# Changing a nanobody against a DUF3795 domain-containing protein

Target, a DUF3795 domain-containing protein from Eubacteriales: MDKLIAYCGINCSTCPLFIATSTENISLKQELADKWGEIYKRTFDIEEMKCYGCKSGRKFFLSDKCNITQCNTSKGIHTCKQCSNSPCKRINEFYEWQKNNKTGVEFI

Starting nanobody (both chains are numbered sequentially): QVQLVESGGGLVQAGGSLRLSCAASGFTDNYLLLAWYRQAPGKEREWVAAIIRKDGSIKYADSVKGRFTISRDNAKNTVYLQMNSLKPEDTAVYYCYVFEDPIYWGQGTQVTVSA

Predicted complex (target, then binder):
Amino acid sequence: MDKLIAYCGINCSTCPLFIATSTENISLKQELADKWGEIYKRTFDIEEMKCYGCKSGRKFFLSDKCNITQCNTSKGIHTCKQCSNSPCKRINEFYEWQKNNKTGVEFI
Amino acid sequence: QVQLVESGGGLVQAGGSLRLSCAASGFTDNYLLLAWYRQAPGKEREWVAAIIRKDGSIKYADSVKGRFTISRDNAKNTVYLQMNSLKPEDTAVYYCYVFEDPIYWGQGTQVTVSA
Repeated sequence: MDKLIAYCGINCSTCPLFIATSTENISLKQELADKWGEIYKRTFDIEEMKCYGCKSGRKFFLSDKCNITQCNTSKGIHTCKQCSNSPCKRINEFYEWQKNNKTGVEFI
Repeated sequence: QVQLVESGGGLVQAGGSLRLSCAASGFTDNYLLLAWYRQAPGKEREWVAAIIRKDGSIKYADSVKGRFTISRDNAKNTVYLQMNSLKPEDTAVYYCYVFEDPIYWGQGTQVTVSA
């Protein structure tokens, strides 16, 4: 199982937050916090800017509320691509939101 | 739009060296992150070296630390990856990466290290 492919299909290995976490770089974390703060309409503390992928157990805190993660785990699947209903309305709306807001994530 | 073109890949024996270049056009120096990634057959892309703009720091993945050097020539808008003491495990397609909102990738350049 590839722990760096998110349930939603985000490629964690190319995600800026994963890079900021892996390099332990405060300046990159702060710039990303500022960028995502504007996108998500909230303030992010440096302590919150940590993610080793949603399957790692040490994930970005917004992932705890992620409906796509909850859906995958309730079905016992590892990505939405394994779901017989894919692509569904929920995942399509998620893709479009990420694209429209330019969060810097890439999908496989 | 930023366009990235890699060059300098090739076949080299283990223990040898290569220098990769990434020519950038449309680059505004507004980037957050410059990096080299690599992708071996059957594996995912992984970052190997990065320059963070704001503090100027340079970071390396543990697997290449001490062997690879990332640098930038601002006058030529070119990012380099000097790869020394190459191992067969370094065989991959190497990609130039810029995070400047959004992410930009080059087309990749093949590096093959023979035993």

All structures and binding changes here were predicted by computation, not observed.

## Aspartate 55 to leucine, phenylalanine 99 to valine

Scoring of this mutant placed its predicted binding below the running best, the starting nanobody. It could not be positioned reliably. Leucine could not reproduce the hydrogen bonds from Asp55 in CDR2 to target Asn25 and Ser27. In CDR3, valine was probably too short to replace Phe99 against target Pro16, Lys35 and Gly104.

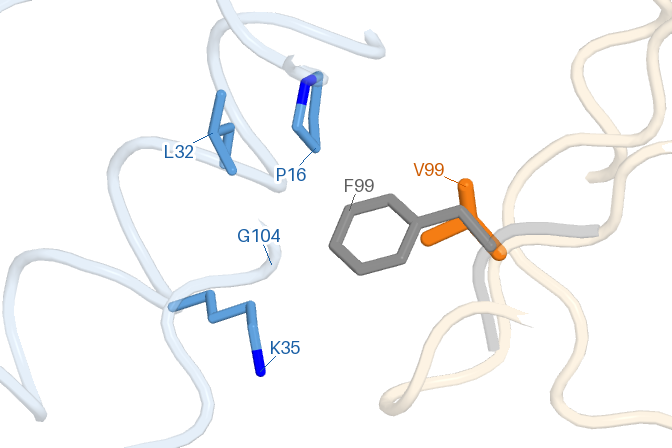
Phenylalanine 99 to valine near target Pro16 and Lys35, with the old side chain gray, the new orange and target residues blue. Throughout, dashed lines are the polar contacts of just the one model drawn; only those that persist from model to model count as bonds in the text.

## Arginine 53 to lysine, aspartate 55 to phenylalanine

These CDR2 changes yielded a binder predicted to grip less firmly, again with an uncertain placement. Lysine kept the charge behind Arg53's salt bridge to target Glu31, so the likelier cost was losing Asp55's hydrogen bonds.

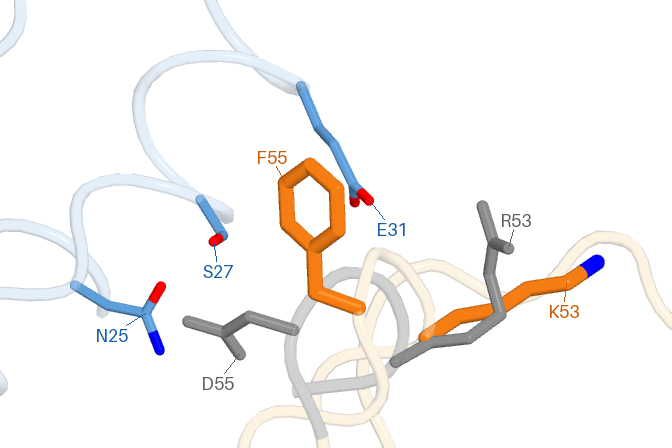
The changes at 53 and 55 near target Asn25, Ser27 and Glu31.

## Leucine 32 to methionine, phenylalanine 99 to tyrosine

Predicted affinity turned out higher, and both changes were kept. In CDR1, flexible Met32 retained leucine's contact with target Glu31 and also reached Lys35. Tyr99 preserved the ring's contacts and added target Leu32. Broader packing on this helix may explain the gain.

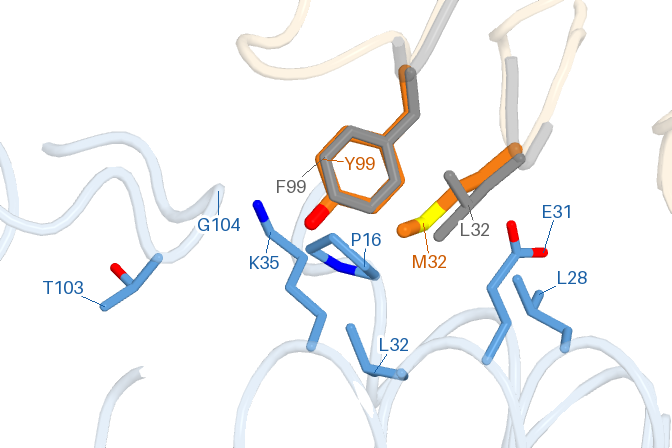
The changes at 32 and 99 near target Pro16, Glu31, Leu32 and Lys35.

## Serine 57 to asparagine, lysine 59 to phenylalanine

What followed in the model was enhanced binding, making this the running best. Position 57 lost its hydrogen bond to target Asn25, but Phe59 covered both Thr23 and Asn25, where lysine had met only Thr23. The ring's broad face plausibly outweighed the lost bond.

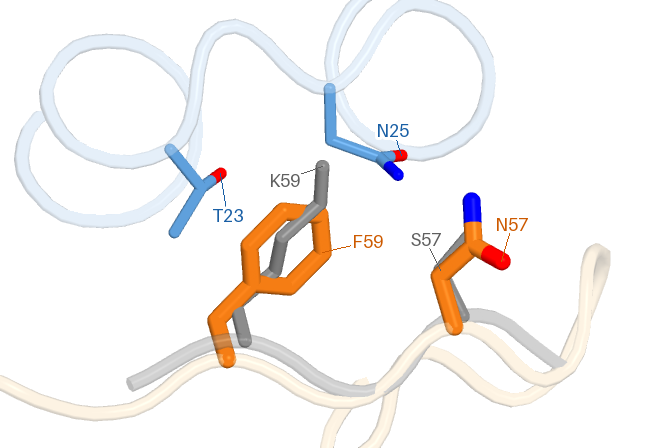
The changes at 57 and 59 near target Thr23 and Asn25.

## Lysine 54 to arginine, phenylalanine 59 to leucine, isoleucine 103 to leucine

The prediction placed this mutant below the running best. Arg54 formed salt bridges with target Glu31 and Asp34, but the binder's Arg53 lost its own to Glu31. Leu59 kept the ring's partners, while Leu103 left target Gly104, and the binder's Leu33 and Tyr37 left target Ile19. The new charge pairs apparently did not repay these losses.

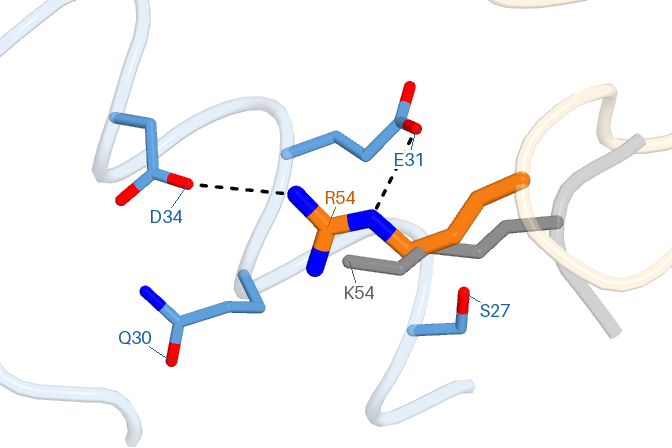
Lysine 54 to arginine near target Ser27, Glu31 and Asp34.

## Isoleucine 52 to methionine, proline 102 to glutamine

This pair gave a firmer predicted grip and was carried forward. Ile52 had touched target Asn25 and Leu28; unbranched Met52 lay along Ser27, Leu28 and Glu31. Gln102 only grazed target Gly104. The binder's Met32 gained target Leu28 and Leu32, and Phe59 gained Ile19, suggesting that hydrophobic packing compensated for losing Arg53's salt bridge.

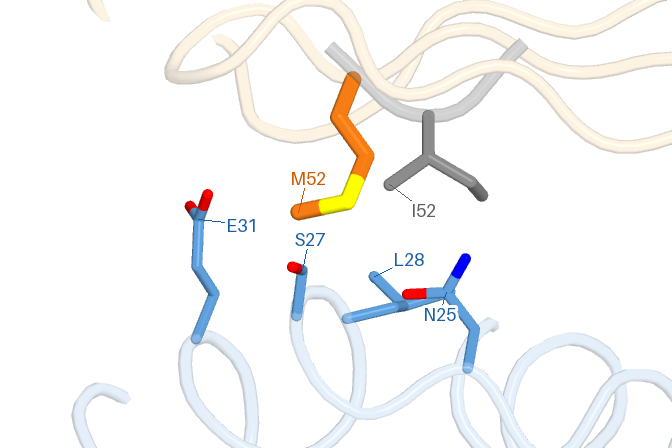
Isoleucine 52 to methionine near target Asn25, Ser27, Leu28 and Glu31.

## Leucine 33 to valine, phenylalanine 59 to glutamine, tyrosine 99 to isoleucine

Computed affinity was far lower, and no dependable complex emerged. Leu33 had been marginal, but Phe59 had covered target Ile19, Thr23, Asn25 and Leu28. Besides packing, Tyr99 had hydrogen-bonded to target Trp36 and the Thr103 backbone. Removing both rings probably did most of the damage.

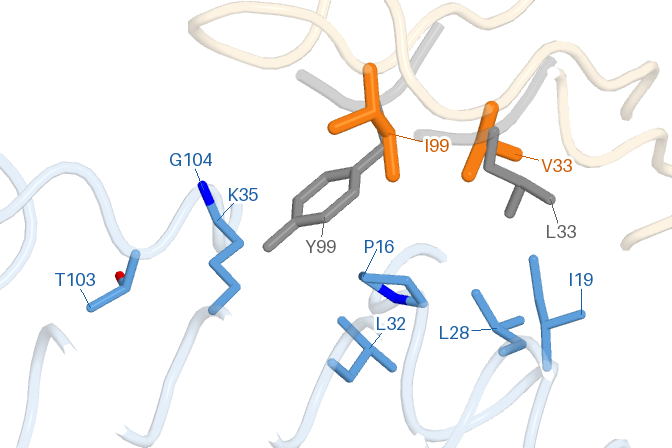
The changes at 33 and 99 near target Pro16, Ile19, Leu32 and Lys35.

## Tyrosine 97 to histidine, isoleucine 103 to alanine

These CDR3 changes greatly impaired predicted binding and left the placement unresolved. Both original residues had rested against target Thr14, with Tyr97 also hydrogen-bonding to its backbone. The shorter replacements presumably fell short of it.

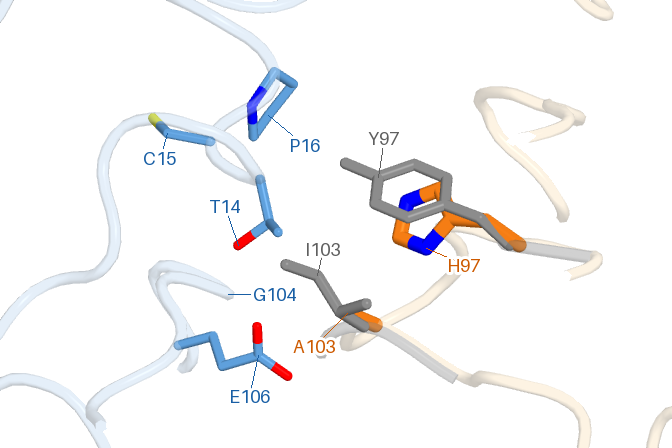
The changes at 97 and 103 near target Thr14, Pro16 and Glu106.

## Methionine 32 to histidine, aspartate 55 to histidine

The model put this mutant far below the running best and found no convincing fit. A rigid, polar ring may have been unable to follow Met32 along target Leu28, Glu31, Leu32 and Lys35. The second change also put Asp55's hydrogen bond to target Ser27 at risk.

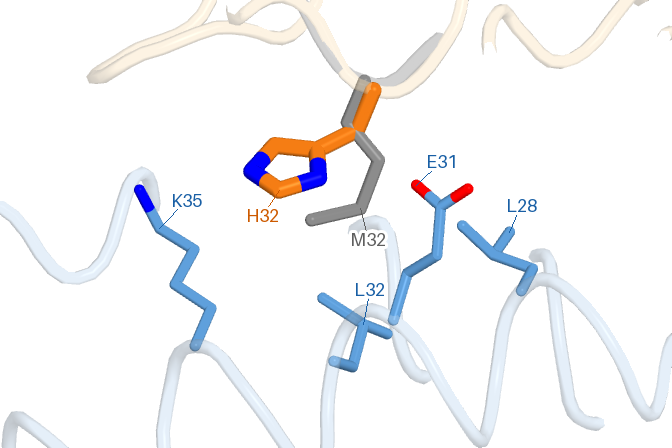
Methionine 32 to histidine near target Leu28, Glu31, Leu32 and Lys35.

## Asparagine 57 to arginine, phenylalanine 59 to leucine, glutamate 100 to isoleucine

The resulting binder was expected to grip less firmly. Arg57 remained peripheral, and Ile100 kept the backbone hydrogen bond to target Lys35. Leu59, however, missed target Ile19 and Leu28, which phenylalanine had reached. Thinner packing, with lost hydrogen bonds to target Ser13 and Ser27, seemed to outweigh Arg53's restored salt bridge.

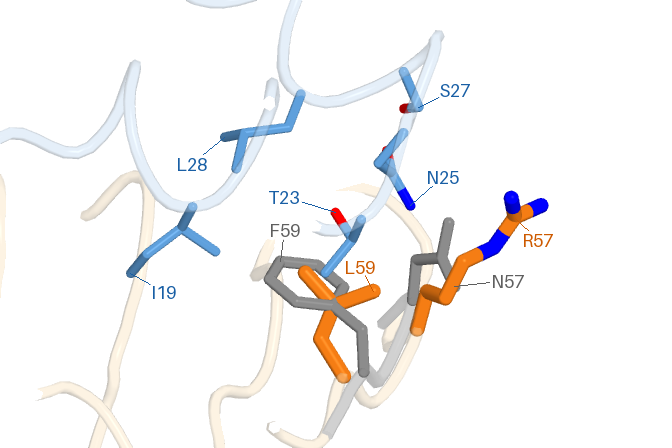
The changes at 57 and 59 near target Ile19, Thr23, Asn25 and Leu28.

## Aspartate 55 to glutamine, tyrosine 99 to proline, isoleucine 103 to lysine

Predicted affinity fell steeply, with no trustworthy structure. Proline lacked Tyr99's reach and hydroxyl and could have bent CDR3. The other changes altered the partners of target Ser27 and Thr14, so no single cause could be identified.

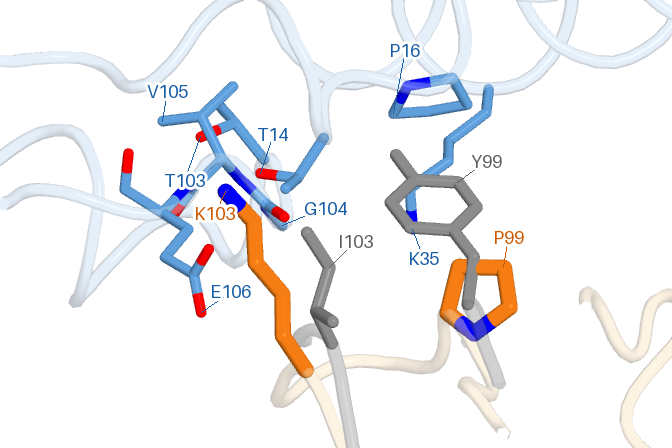
The changes at 99 and 103 near target Thr14, Pro16, Lys35 and Glu106.

## Methionine 52 to isoleucine, phenylalanine 59 to lysine, isoleucine 103 to alanine

A large impairment of modelled binding followed. Ile52 gave up target Ser27 and Glu31 for Asn25, Lys59 held only Thr23, and Ala103 traded Thr14 for Glu106. The binder's Met32 also lost target Leu28 and Leu32. Arg53's salt bridge returned, but apparently could not replace this packing.

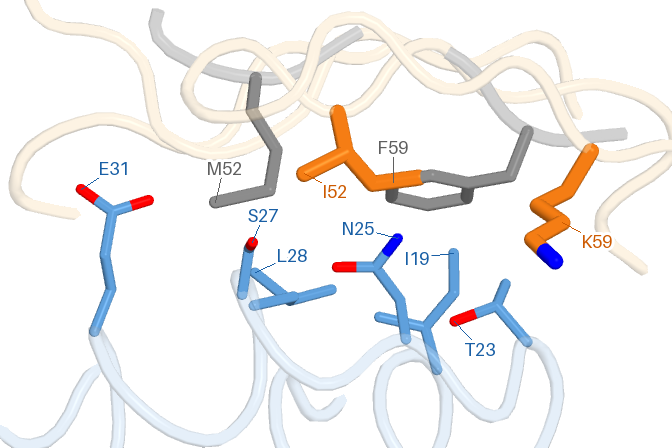
The changes at 52 and 59 near target Ile19, Thr23, Leu28 and Glu31.

## Asparagine 57 to threonine, isoleucine 58 to threonine, glutamate 100 to tyrosine

Scoring placed this mutant's predicted binding above the running best, which it replaced. Neither threonine made lasting contact, and Tyr100 merely brushed target Lys35 and Gly104, losing the backbone hydrogen bond to Lys35. The contacts did not explain the gain.

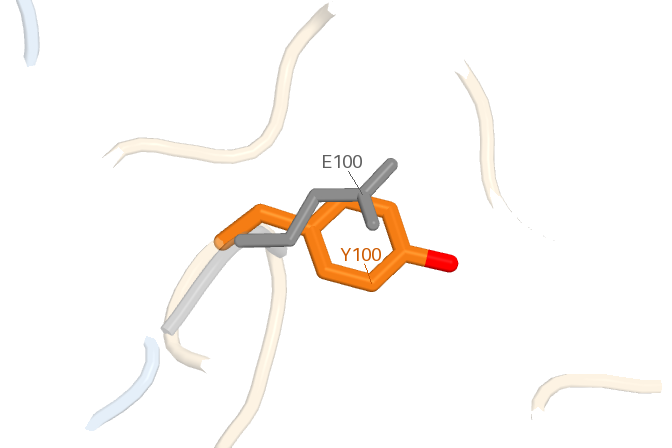
Glutamate 100 to tyrosine, with no target residue close enough to draw.

## Asparagine 30 to aspartate, tyrosine 100 to glutamate

These changes loosened the predicted grip, although Glu100 recovered its backbone hydrogen bond to target Lys35. Position 30 in CDR1 stayed clear of the target. Added negative charge may have been unfavorable, but neither change was tested alone.

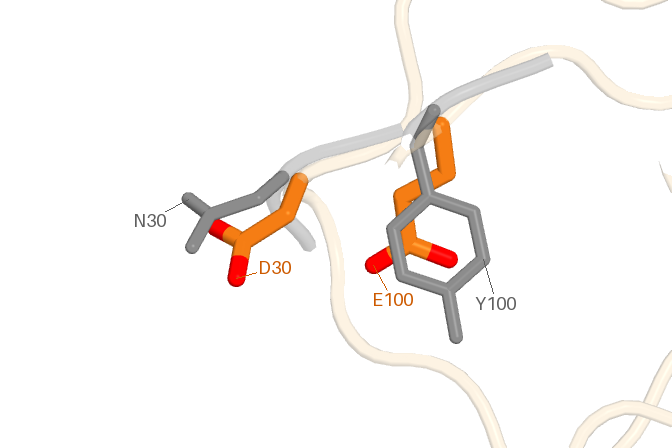
The changes at 30 and 100, with no target residue close enough to draw.

## Tyrosine 97 to asparagine, aspartate 101 to glutamate

Computed affinity came out much lower, and the binder's position was uncertain. Glutamate lengthened a side chain that had leaned on target Lys102 but kept its charge. The likelier problem was again the removal of Tyr97 from target Thr14.

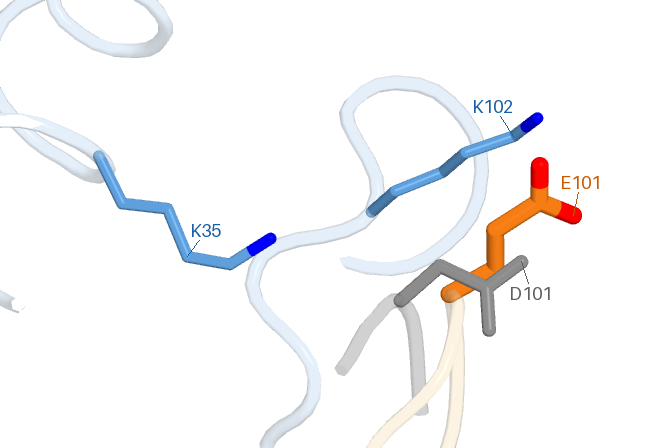
Aspartate 101 to glutamate near target Lys35 and Lys102.

## Tyrosine 100 to tryptophan, isoleucine 103 to tyrosine

With these larger CDR3 residues, predicted binding was impaired. Trp100 only skimmed the target, while Tyr103 left target Thr14 for Val105 and Glu106. The binder's Asp101 gained a salt bridge to target Lys35, but Trp47 lost target Ile19. The extra bulk may have shifted the fit.

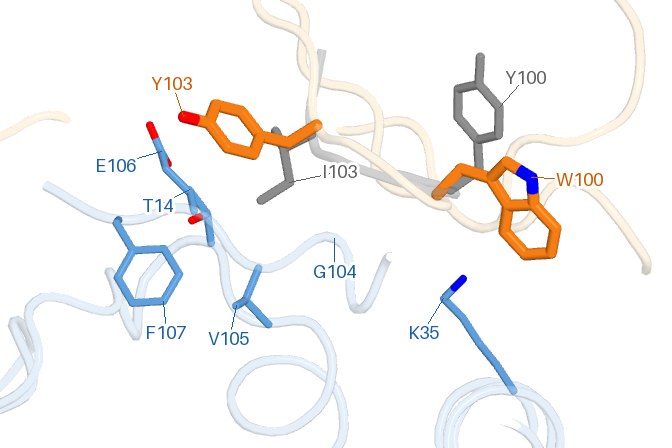
The changes at 100 and 103 near target Thr14, Lys35, Val105 and Glu106.

## Phenylalanine 59 to lysine, isoleucine 103 to glutamine

The prediction left this mutant far below the running best, without a credible arrangement. Polar side chains replaced two hydrophobic ones, probably weakening the packing on target Ile19 and Leu28 at one end of the interface and Thr14 at the other.

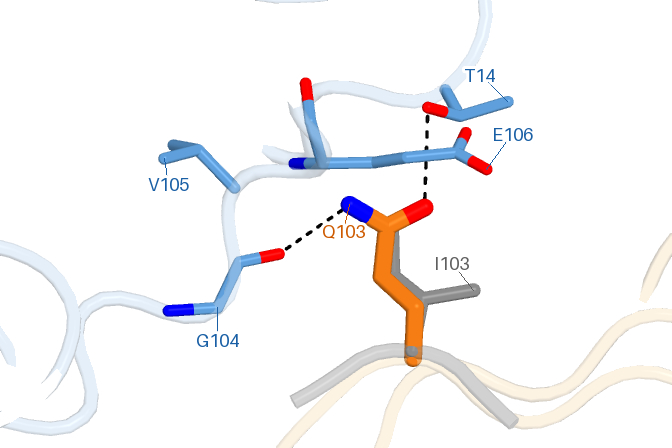
Isoleucine 103 to glutamine near target Thr14, Gly104 and Glu106.

## What the predictions favor

The best design combined Met32, Met52, Thr57, Thr58, Phe59, Tyr99, Tyr100 and Gln102. Its predicted binding was far better than the starting nanobody's, with moderate confidence in the interface.

Final sequence: QVQLVESGGGLVQAGGSLRLSCAASGFTDNYMLLAWYRQAPGKEREWVAAIMRKDGTTFYADSVKGRFTISRDNAKNTVYLQMNSLKPEDTAVYYCYVYYDQIYWGQGTQVTVSA

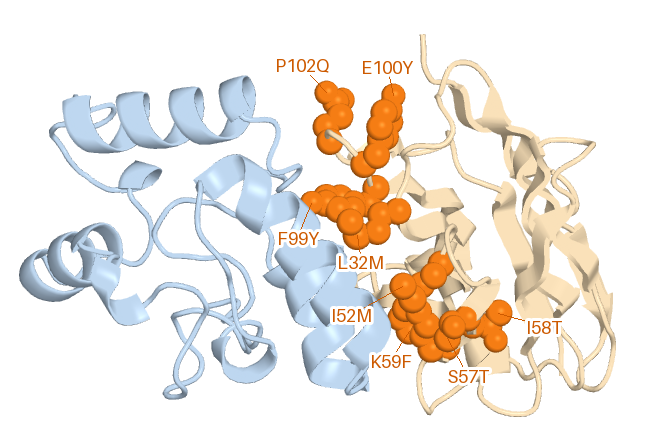
The final complex, with the target pale blue, the binder pale orange and changed side chains as orange spheres.

Because changes always came in groups, preferences at single positions remained inferences. The predictions favored flexible, hydrophobic methionines at binder positions 32 and 52 along the target helix bearing Leu28 and Glu31, and an aromatic ring at 59 across target Ile19, Thr23, Asn25 and Leu28. At 99 they favored tyrosine, which both packed and hydrogen-bonded.

They also favored keeping Asp55 to hydrogen-bond with target Ser27, and Tyr97 and Ile103 against target Thr14. The framework contributed through Tyr37 and Trp105 beside that threonine, and Trp47 on target Ile19 and Thr23.

The changes to avoid, by these predictions, were shrinking the rings at 59, 97 or 99, replacing Asp55 or Ile103, and trading hydrophobic packing for salt bridges.